Student: Which surface of the target does this antibody Fv cover?

Tutor: It starts on a helical stretch of a DUF3077 domain-containing protein from Pseudomonas, where tryptophan and aliphatic side chains lie among polar ones. Every structure and binding effect here is predicted, and none is measured.

Student: I have the target sequence as: MKKHVPDPPPVMTIREGLCPEEAIRLAGQHLEKAIDHANEATEDLPTKQRWLIQDSILQMQITRALLKASATGTSVVI

The starting heavy (HC) and light (LC) variable domains are: VH: QVQLVQSGAEVKKPGASVKVSCKASGYISIYYAIHWVRQAPGQGLEWMGWIYIQLGITNYAQKFQGRVTMTRDTSISTAYMELSRLRSDDTAVYYCARSVYDLGKLTNWYLDYWGQGTLVTVSS VL: DIQMTQSPSSLSASVGDRVTITCRASQSVFNALNWYQQKPGKAPKLLIYAASNLHSGVPSRFSGSGSGTDFTLTISSLQPEDFATYYCQQGPLEPLTFGQGTKVEIK

Computed backbone of the complex, before any changes:
Amino acid sequence: MKKHVPDPPPVMTIREGLCPEEAIRLAGQHLEKAIDHANEATEDLPTKQRWLIQDSILQMQITRALLKASATGTSVVI
Amino acid sequence: QVQLVQSGAEVKKPGASVKVSCKASGYISIYYAIHWVRQAPGQGLEWMGWIYIQLGITNYAQKFQGRVTMTRDTSISTAYMELSRLRSDDTAVYYCARSVYDLGKLTNWYLDYWGQGTLVTVSS
Amino acid sequence: DIQMTQSPSSLSASVGDRVTITCRASQSVFNALNWYQQKPGKAPKLLIYAASNLHSGVPSRFSGSGSGTDFTLTISSLQPEDFATYYCQQGPLEPLTFGQGTKVEIK
């Protein structure tokens, strides 16, 4: 007999009413951690995987820079 | 037509710093990196790092980490490379060179336009 | 780091000769191999990017081929202005690395 089990709650939630500036700042912090882990992961990998991760790190660095510009009141273009 | 013009030759003593400029002119995509490449007398080419001009993102070759700083001033389309704690084996011609960054593809860093080079001589 | 080895280190040739320069990478660089020409006292100049694509303004006597680890630059009929040093460079992985160069001289 199958028992219906509710989906588990997310490990992390965004609280209701979080302001855009604070959401941008928090997103930047998580992105920095992801960049650090990705940099460590490129050691000892085959060339293709290193190339893919290196390019992904560049995309994350660009995103982090755009988030920082948004947090300082520089125009955000959507 | 893209042009990169560098600052003039410098003579430095060991332990000093040097800052080389690289001014870009002509049609320039806002999505480009300036690479710095040096060439010691009679020797080959050595990559030092790049700066992504629009956003100021940098990446340095491990050999130069802690001694090199790359910056830019977007208002005058100029990139800078500063090398500190100079020693005699830093004597070289320093080139800036452009690579256009294209979204959506894995990056092949090829250097399509080069500055004329800046001779930096480090001697007692 | 990916090491780039060119062969030969130097060669002597006459105007009109077919010249072939090879470049070997220590690991696959796929097709992301670039070629430069440098004349004495001048900055390098891009000839070929991504193994086989001629850069704007480069004469058609220059061609490139190869993939993976083995690449070739060919000059089909050497001209007086082609006497220079040629460098290969791998583009995918930082630190970017160049071959040691091949000097093409007049015989």

With each chain numbered sequentially, what does HC p.Leu106Ala / LC p.Ala32Pro do?

Tutor: It gives a poorer predicted binder. HC Leu106, in CDR-H3, rests against target Trp51, Leu52 and Asp55, while the short alanine reaches only Trp51. In CDR-L1, proline loses the contact LC Ala32 makes with that tryptophan. Either loss could matter, and the starting design remains the current lead.

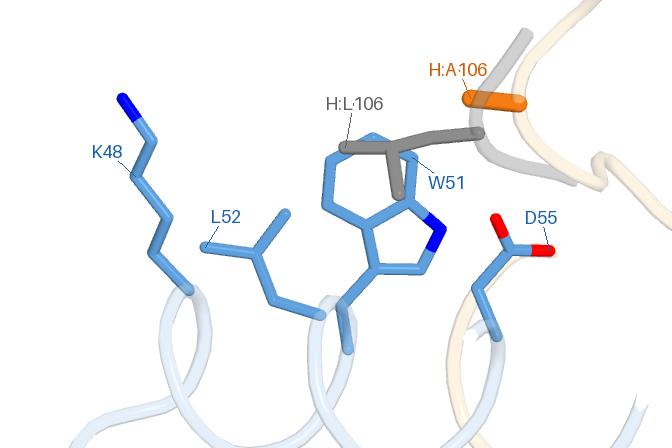
HC p.Leu106Ala near target Lys48, Trp51, Leu52 and Asp55, with the old side chain gray, the new one orange and target residues blue. Dashes in these pictures mark polar contacts in a single prediction; the text counts only contacts that most of the models share.

Student: What about LC p.Pro92Gly, in CDR-L3?

Tutor: Predicted binding is about the same. Glycine gives up proline's packing against target Trp51, but keeps the backbone hydrogen bond to Gln54 and adds one to Trp51. The ring seems dispensable, though the substitution is not kept.

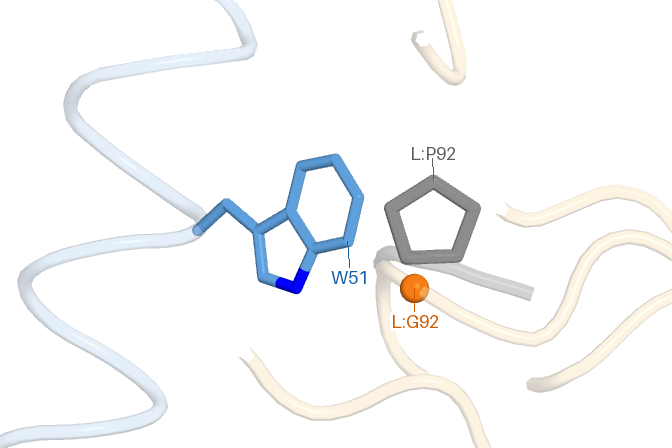
LC p.Pro92Gly beside target Trp51.

Student: And LC p.Pro92Met / p.Leu93His?

Tutor: That variant is far inferior by the score. In the current lead, both residues lie against target Trp51, and LC Leu93 also meets Thr47 and Arg50. The variant has no reliable placement, so its contacts cannot be read. A longer side chain at 92 or a more polar one at 93 might disturb the fit.

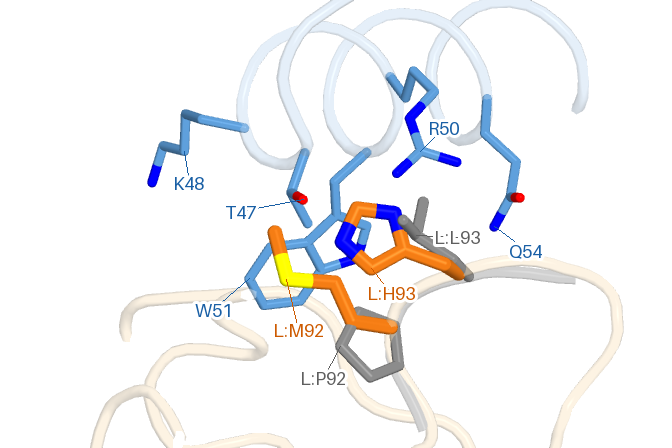
LC p.Pro92Met / p.Leu93His, overlaid on the earlier design's pose, with target Thr47, Lys48, Arg50, Trp51 and Gln54.

Student: How does HC p.Leu55Phe / LC p.Phe30Tyr fare?

Tutor: It is level with the current lead by the score. In CDR-H2, phenylalanine covers the same hydrophobic patch as leucine: target Ile62, Ala65 and Leu66. The CDR-L1 tyrosine keeps target Lys48 and Trp51 but leaves Thr47. Neither substitution is carried forward.

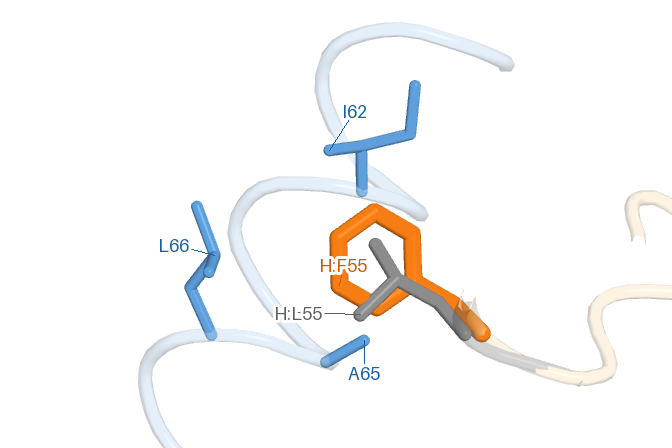
HC p.Leu55Phe with target Ile62, Ala65 and Leu66.

Student: What happens with HC p.Ile57Thr / LC p.Leu93Pro?

Tutor: Predicted binding is much weaker. HC Ile57 normally sits against target Gln61, Ile62 and Ala65, and LC Leu93 beside Trp51, but this variant cannot be positioned with confidence. Threonine offers less hydrophobic surface and proline restricts the backbone, so either could be responsible.

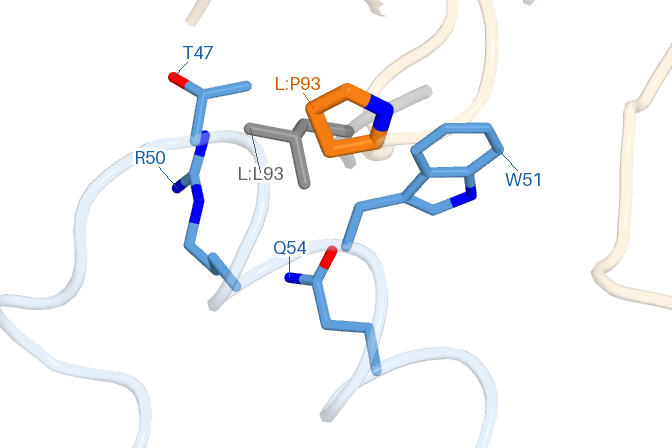
LC p.Leu93Pro with target Thr47, Arg50, Trp51 and Gln54.

Student: What does LC p.Phe30Ile do alone?

Tutor: The score hardly moves. Isoleucine keeps target Lys48 and Trp51 and loses Thr47, whose hydrogen bond passes from LC Gln27 to the backbone of LC Ser28. An aromatic ring appears unnecessary here, but the current lead stands.

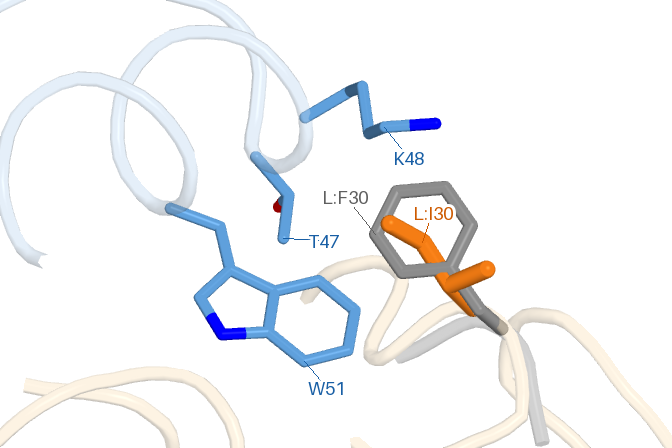
LC p.Phe30Ile with target Thr47, Lys48 and Trp51.

Student: And HC p.Asn108Arg?

Tutor: This is a poorer predicted binder. The asparagine only grazes target Trp51, yet with arginine the binding arrangement becomes uncertain. The contacts don't explain that; perhaps the long, charged side chain unsettles CDR-H3.

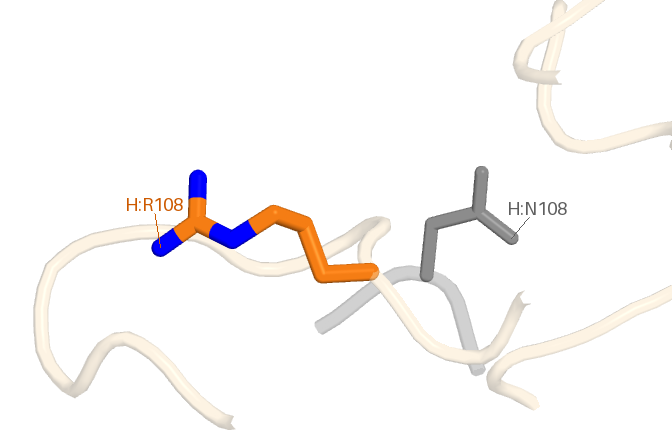
HC p.Asn108Arg, with no target residue near enough to draw.

Student: What comes of HC p.Tyr32Thr, in CDR-H1?

Tutor: Predicted binding is stronger, and this variant becomes the current lead. Neither residue touches the target consistently, but nearby positions now reach its C-terminal tail. HC Tyr27 packs against target Val77 and hydrogen-bonds to the Ile78 backbone, while HC Ile30 meets Val76. Meanwhile, HC Tyr52 leaves target Ile62 and HC Leu55 leaves Leu66. The smaller side chain may let the loop settle against the hydrophobic tail.

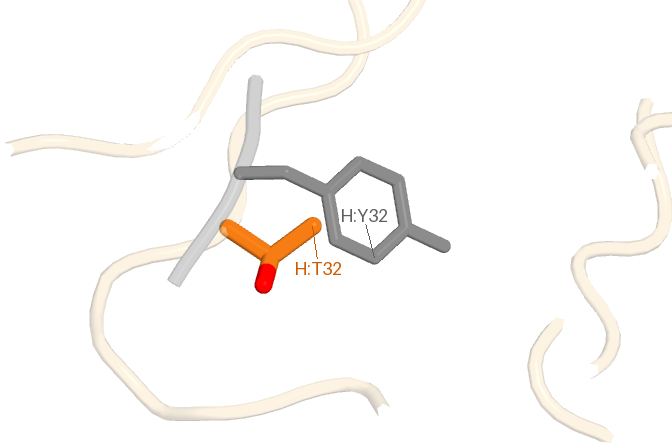
HC p.Tyr32Thr, with no target residue within drawing range.

Student: From there, what does HC p.Leu106Tyr do?

Tutor: It is inferior by the score. Tyrosine still meets target Trp51 and Leu52 but no longer Asp55, and neighboring HC Thr107 loses its backbone hydrogen bond to that aspartate. The rigid ring may fit less well than leucine and shift the loop, so leucine stays.

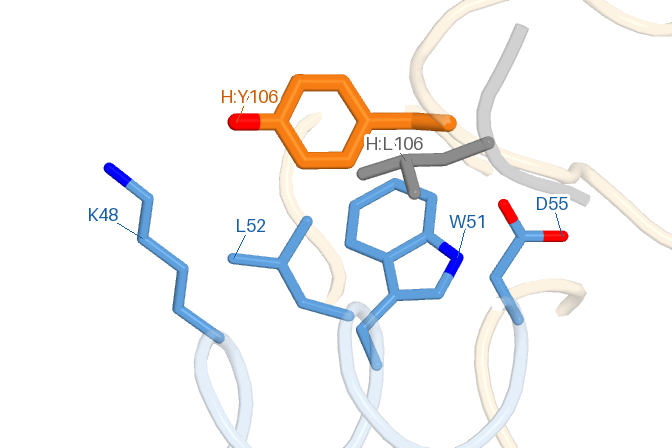
HC p.Leu106Tyr with target Lys48, Trp51, Leu52 and Asp55.

Student: How about HC p.Thr107Pro / LC p.Glu94Thr?

Tutor: The pair makes a better predicted binder, and both substitutions enter the current lead. Proline gives up threonine's hydrogen bonds to target Asp55, but packs against Asp55 and Trp51 and keeps the backbone bond to Trp51. LC Thr94 retains the backbone bond to target Gln54 and replaces glutamate's packing with a side-chain hydrogen bond. LC Leu93 now reaches Gln54 too, and the LC Pro92 backbone switches from Gln54 to Trp51. Proline may steady CDR-H3, but the credit cannot be divided.

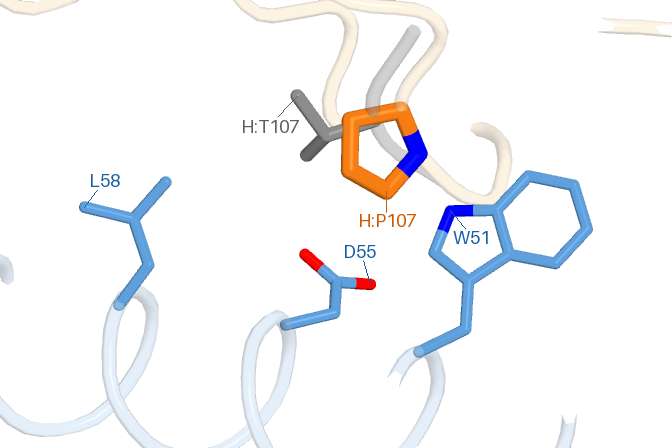
HC p.Thr107Pro with target Trp51, Asp55 and Leu58.

Student: What is the result of HC p.Leu103His / LC p.Leu93Gln?

Tutor: Predicted binding becomes far weaker. HC Leu103 only brushes target Gln59, and histidine makes no lasting contact. LC Gln93 hydrogen-bonds to target Arg50 and Trp51, but of leucine's packing against Thr47, Arg50, Trp51 and Gln54, it keeps only Trp51. HC Pro107 also loses its bond to Trp51. Polar bonds may be a poor exchange for leucine's nonpolar fit, although the histidine could contribute.

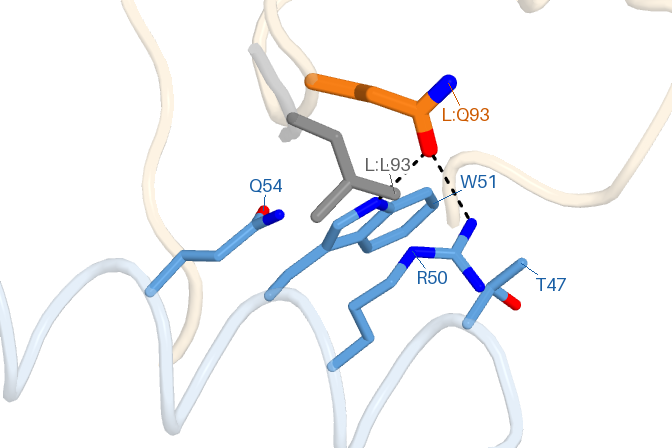
LC p.Leu93Gln with target Thr47, Arg50, Trp51 and Gln54.

Student: And HC p.Tyr101Arg / p.Leu106Ile?

Tutor: Together they are inferior by the score. HC Tyr101 hydrogen-bonds to target Asp55 and Gln59 while lying against them, Leu58 and Ile62. Arginine trades all that for a salt bridge to Asp55. HC Ile106 retains only target Trp51, and the backbone bonds to that residue from HC Pro107 and LC Pro92 disappear. The charge pair apparently cannot offset the combined losses.

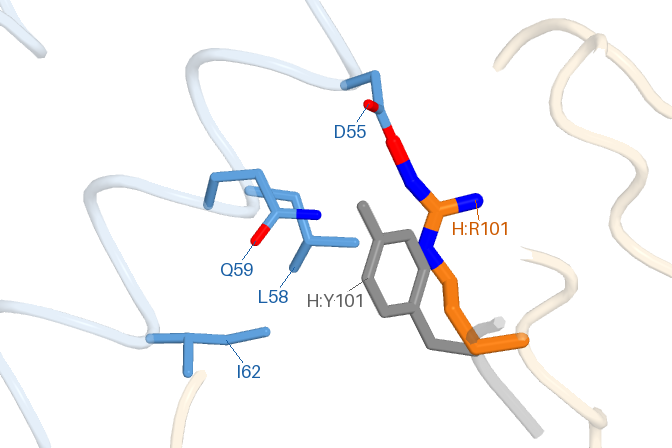
HC p.Tyr101Arg with target Asp55, Leu58, Gln59 and Ile62.

Student: What does HC p.Ile28Gly change?

Tutor: Predicted binding is essentially unchanged. Both residues merely skim target Val77. HC Tyr27 loses its hold on the tail while HC Leu106 gains target Lys48, suggesting that those Tyr27 contacts are not essential. The current lead keeps its isoleucine.

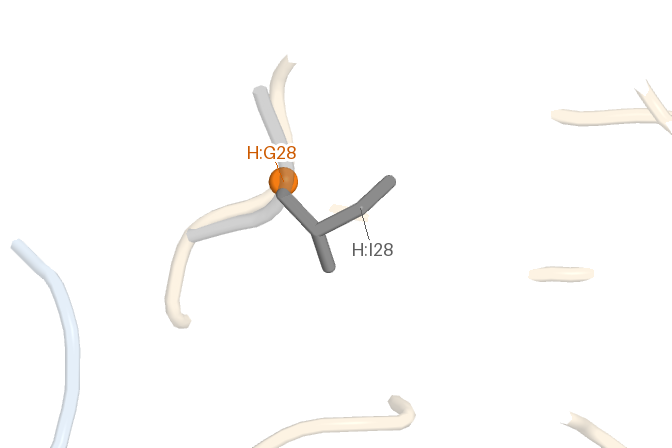
HC p.Ile28Gly, with no target residue close enough to show.

Student: And LC p.Gln27Tyr?

Tutor: The score is much the same, so it is not adopted. Glutamine hydrogen-bonds to target Thr47, whereas tyrosine scarcely reaches it. That bond at the edge of the interface probably adds little.

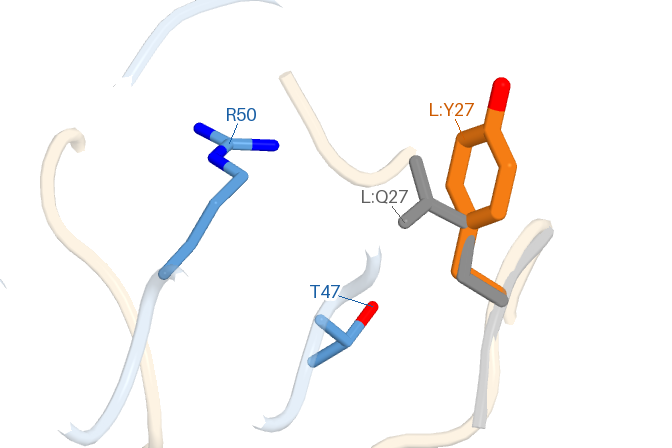
LC p.Gln27Tyr with target Thr47 and Arg50.

Student: How does HC p.Tyr27Phe / p.Leu106Arg compare?

Tutor: It is a comparable predicted binder, and the current lead holds. Phenylalanine stays against target Val77 but lacks the hydroxyl to bond with Ile78. Arginine keeps target Trp51 and Leu52, presumably through its long aliphatic stem, despite bringing positive charge near Lys48. It also loses Asp55, so that lost packing alone is unlikely to explain the earlier setbacks at HC 106.

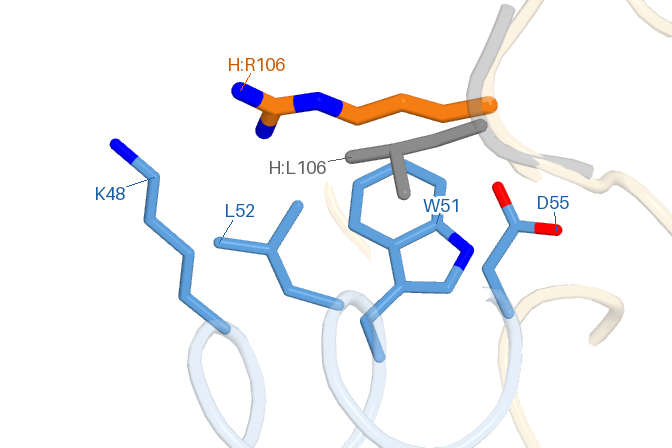
HC p.Leu106Arg with target Lys48, Trp51, Leu52 and Asp55.

Student: Which design is best overall?

Tutor: The one carrying HC p.Tyr32Thr / p.Thr107Pro / LC p.Glu94Thr. Its predicted binding is far stronger than the start's, with moderate confidence in the modelled interface.

Its sequence is: VH: QVQLVQSGAEVKKPGASVKVSCKASGYISIYTAIHWVRQAPGQGLEWMGWIYIQLGITNYAQKFQGRVTMTRDTSISTAYMELSRLRSDDTAVYYCARSVYDLGKLPNWYLDYWGQGTLVTVSS VL: DIQMTQSPSSLSASVGDRVTITCRASQSVFNALNWYQQKPGKAPKLLIYAASNLHSGVPSRFSGSGSGTDFTLTISSLQPEDFATYYCQQGPLTPLTFGQGTKVEIK

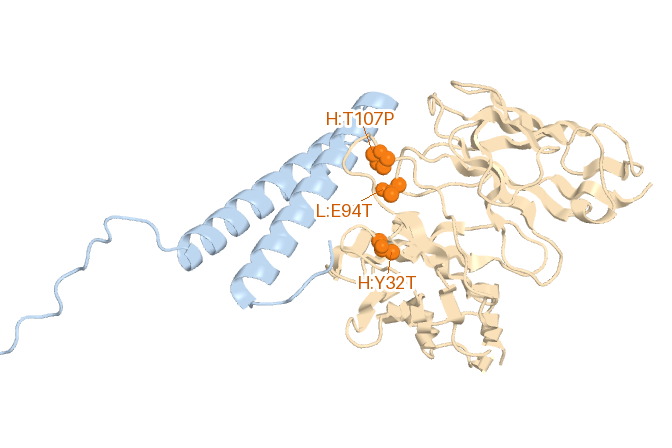
The whole final complex, with the target pale blue, the binder pale orange and side chains that differ from the start as orange spheres.

Student: So what does this target want from a binder?

Tutor: The predictions favor enclosing target Trp51 with nonpolar side chains: leucines at HC 106 and LC 93, Ala at LC 32, and Phe or Ile at LC 30. They favor Pro at HC 107 together with Thr at LC 94, which bonds to target Gln54. Along the helix, HC Tyr101 suits the mixed surface from target Asp55 to Ile62, while hydrophobic residues at HC 55 and 57 cover Ile62 and Ala65. The smaller Thr at HC 32 is preferred to Tyr, apparently helping CDR-H1 reach target Val76 to Ile78.

They argue against Tyr at HC 106 and Arg at HC 108. Be wary of Ala or Ile at HC 106, Arg at HC 101 and especially of replacing LC Leu93, though each of these comes only with a second substitution.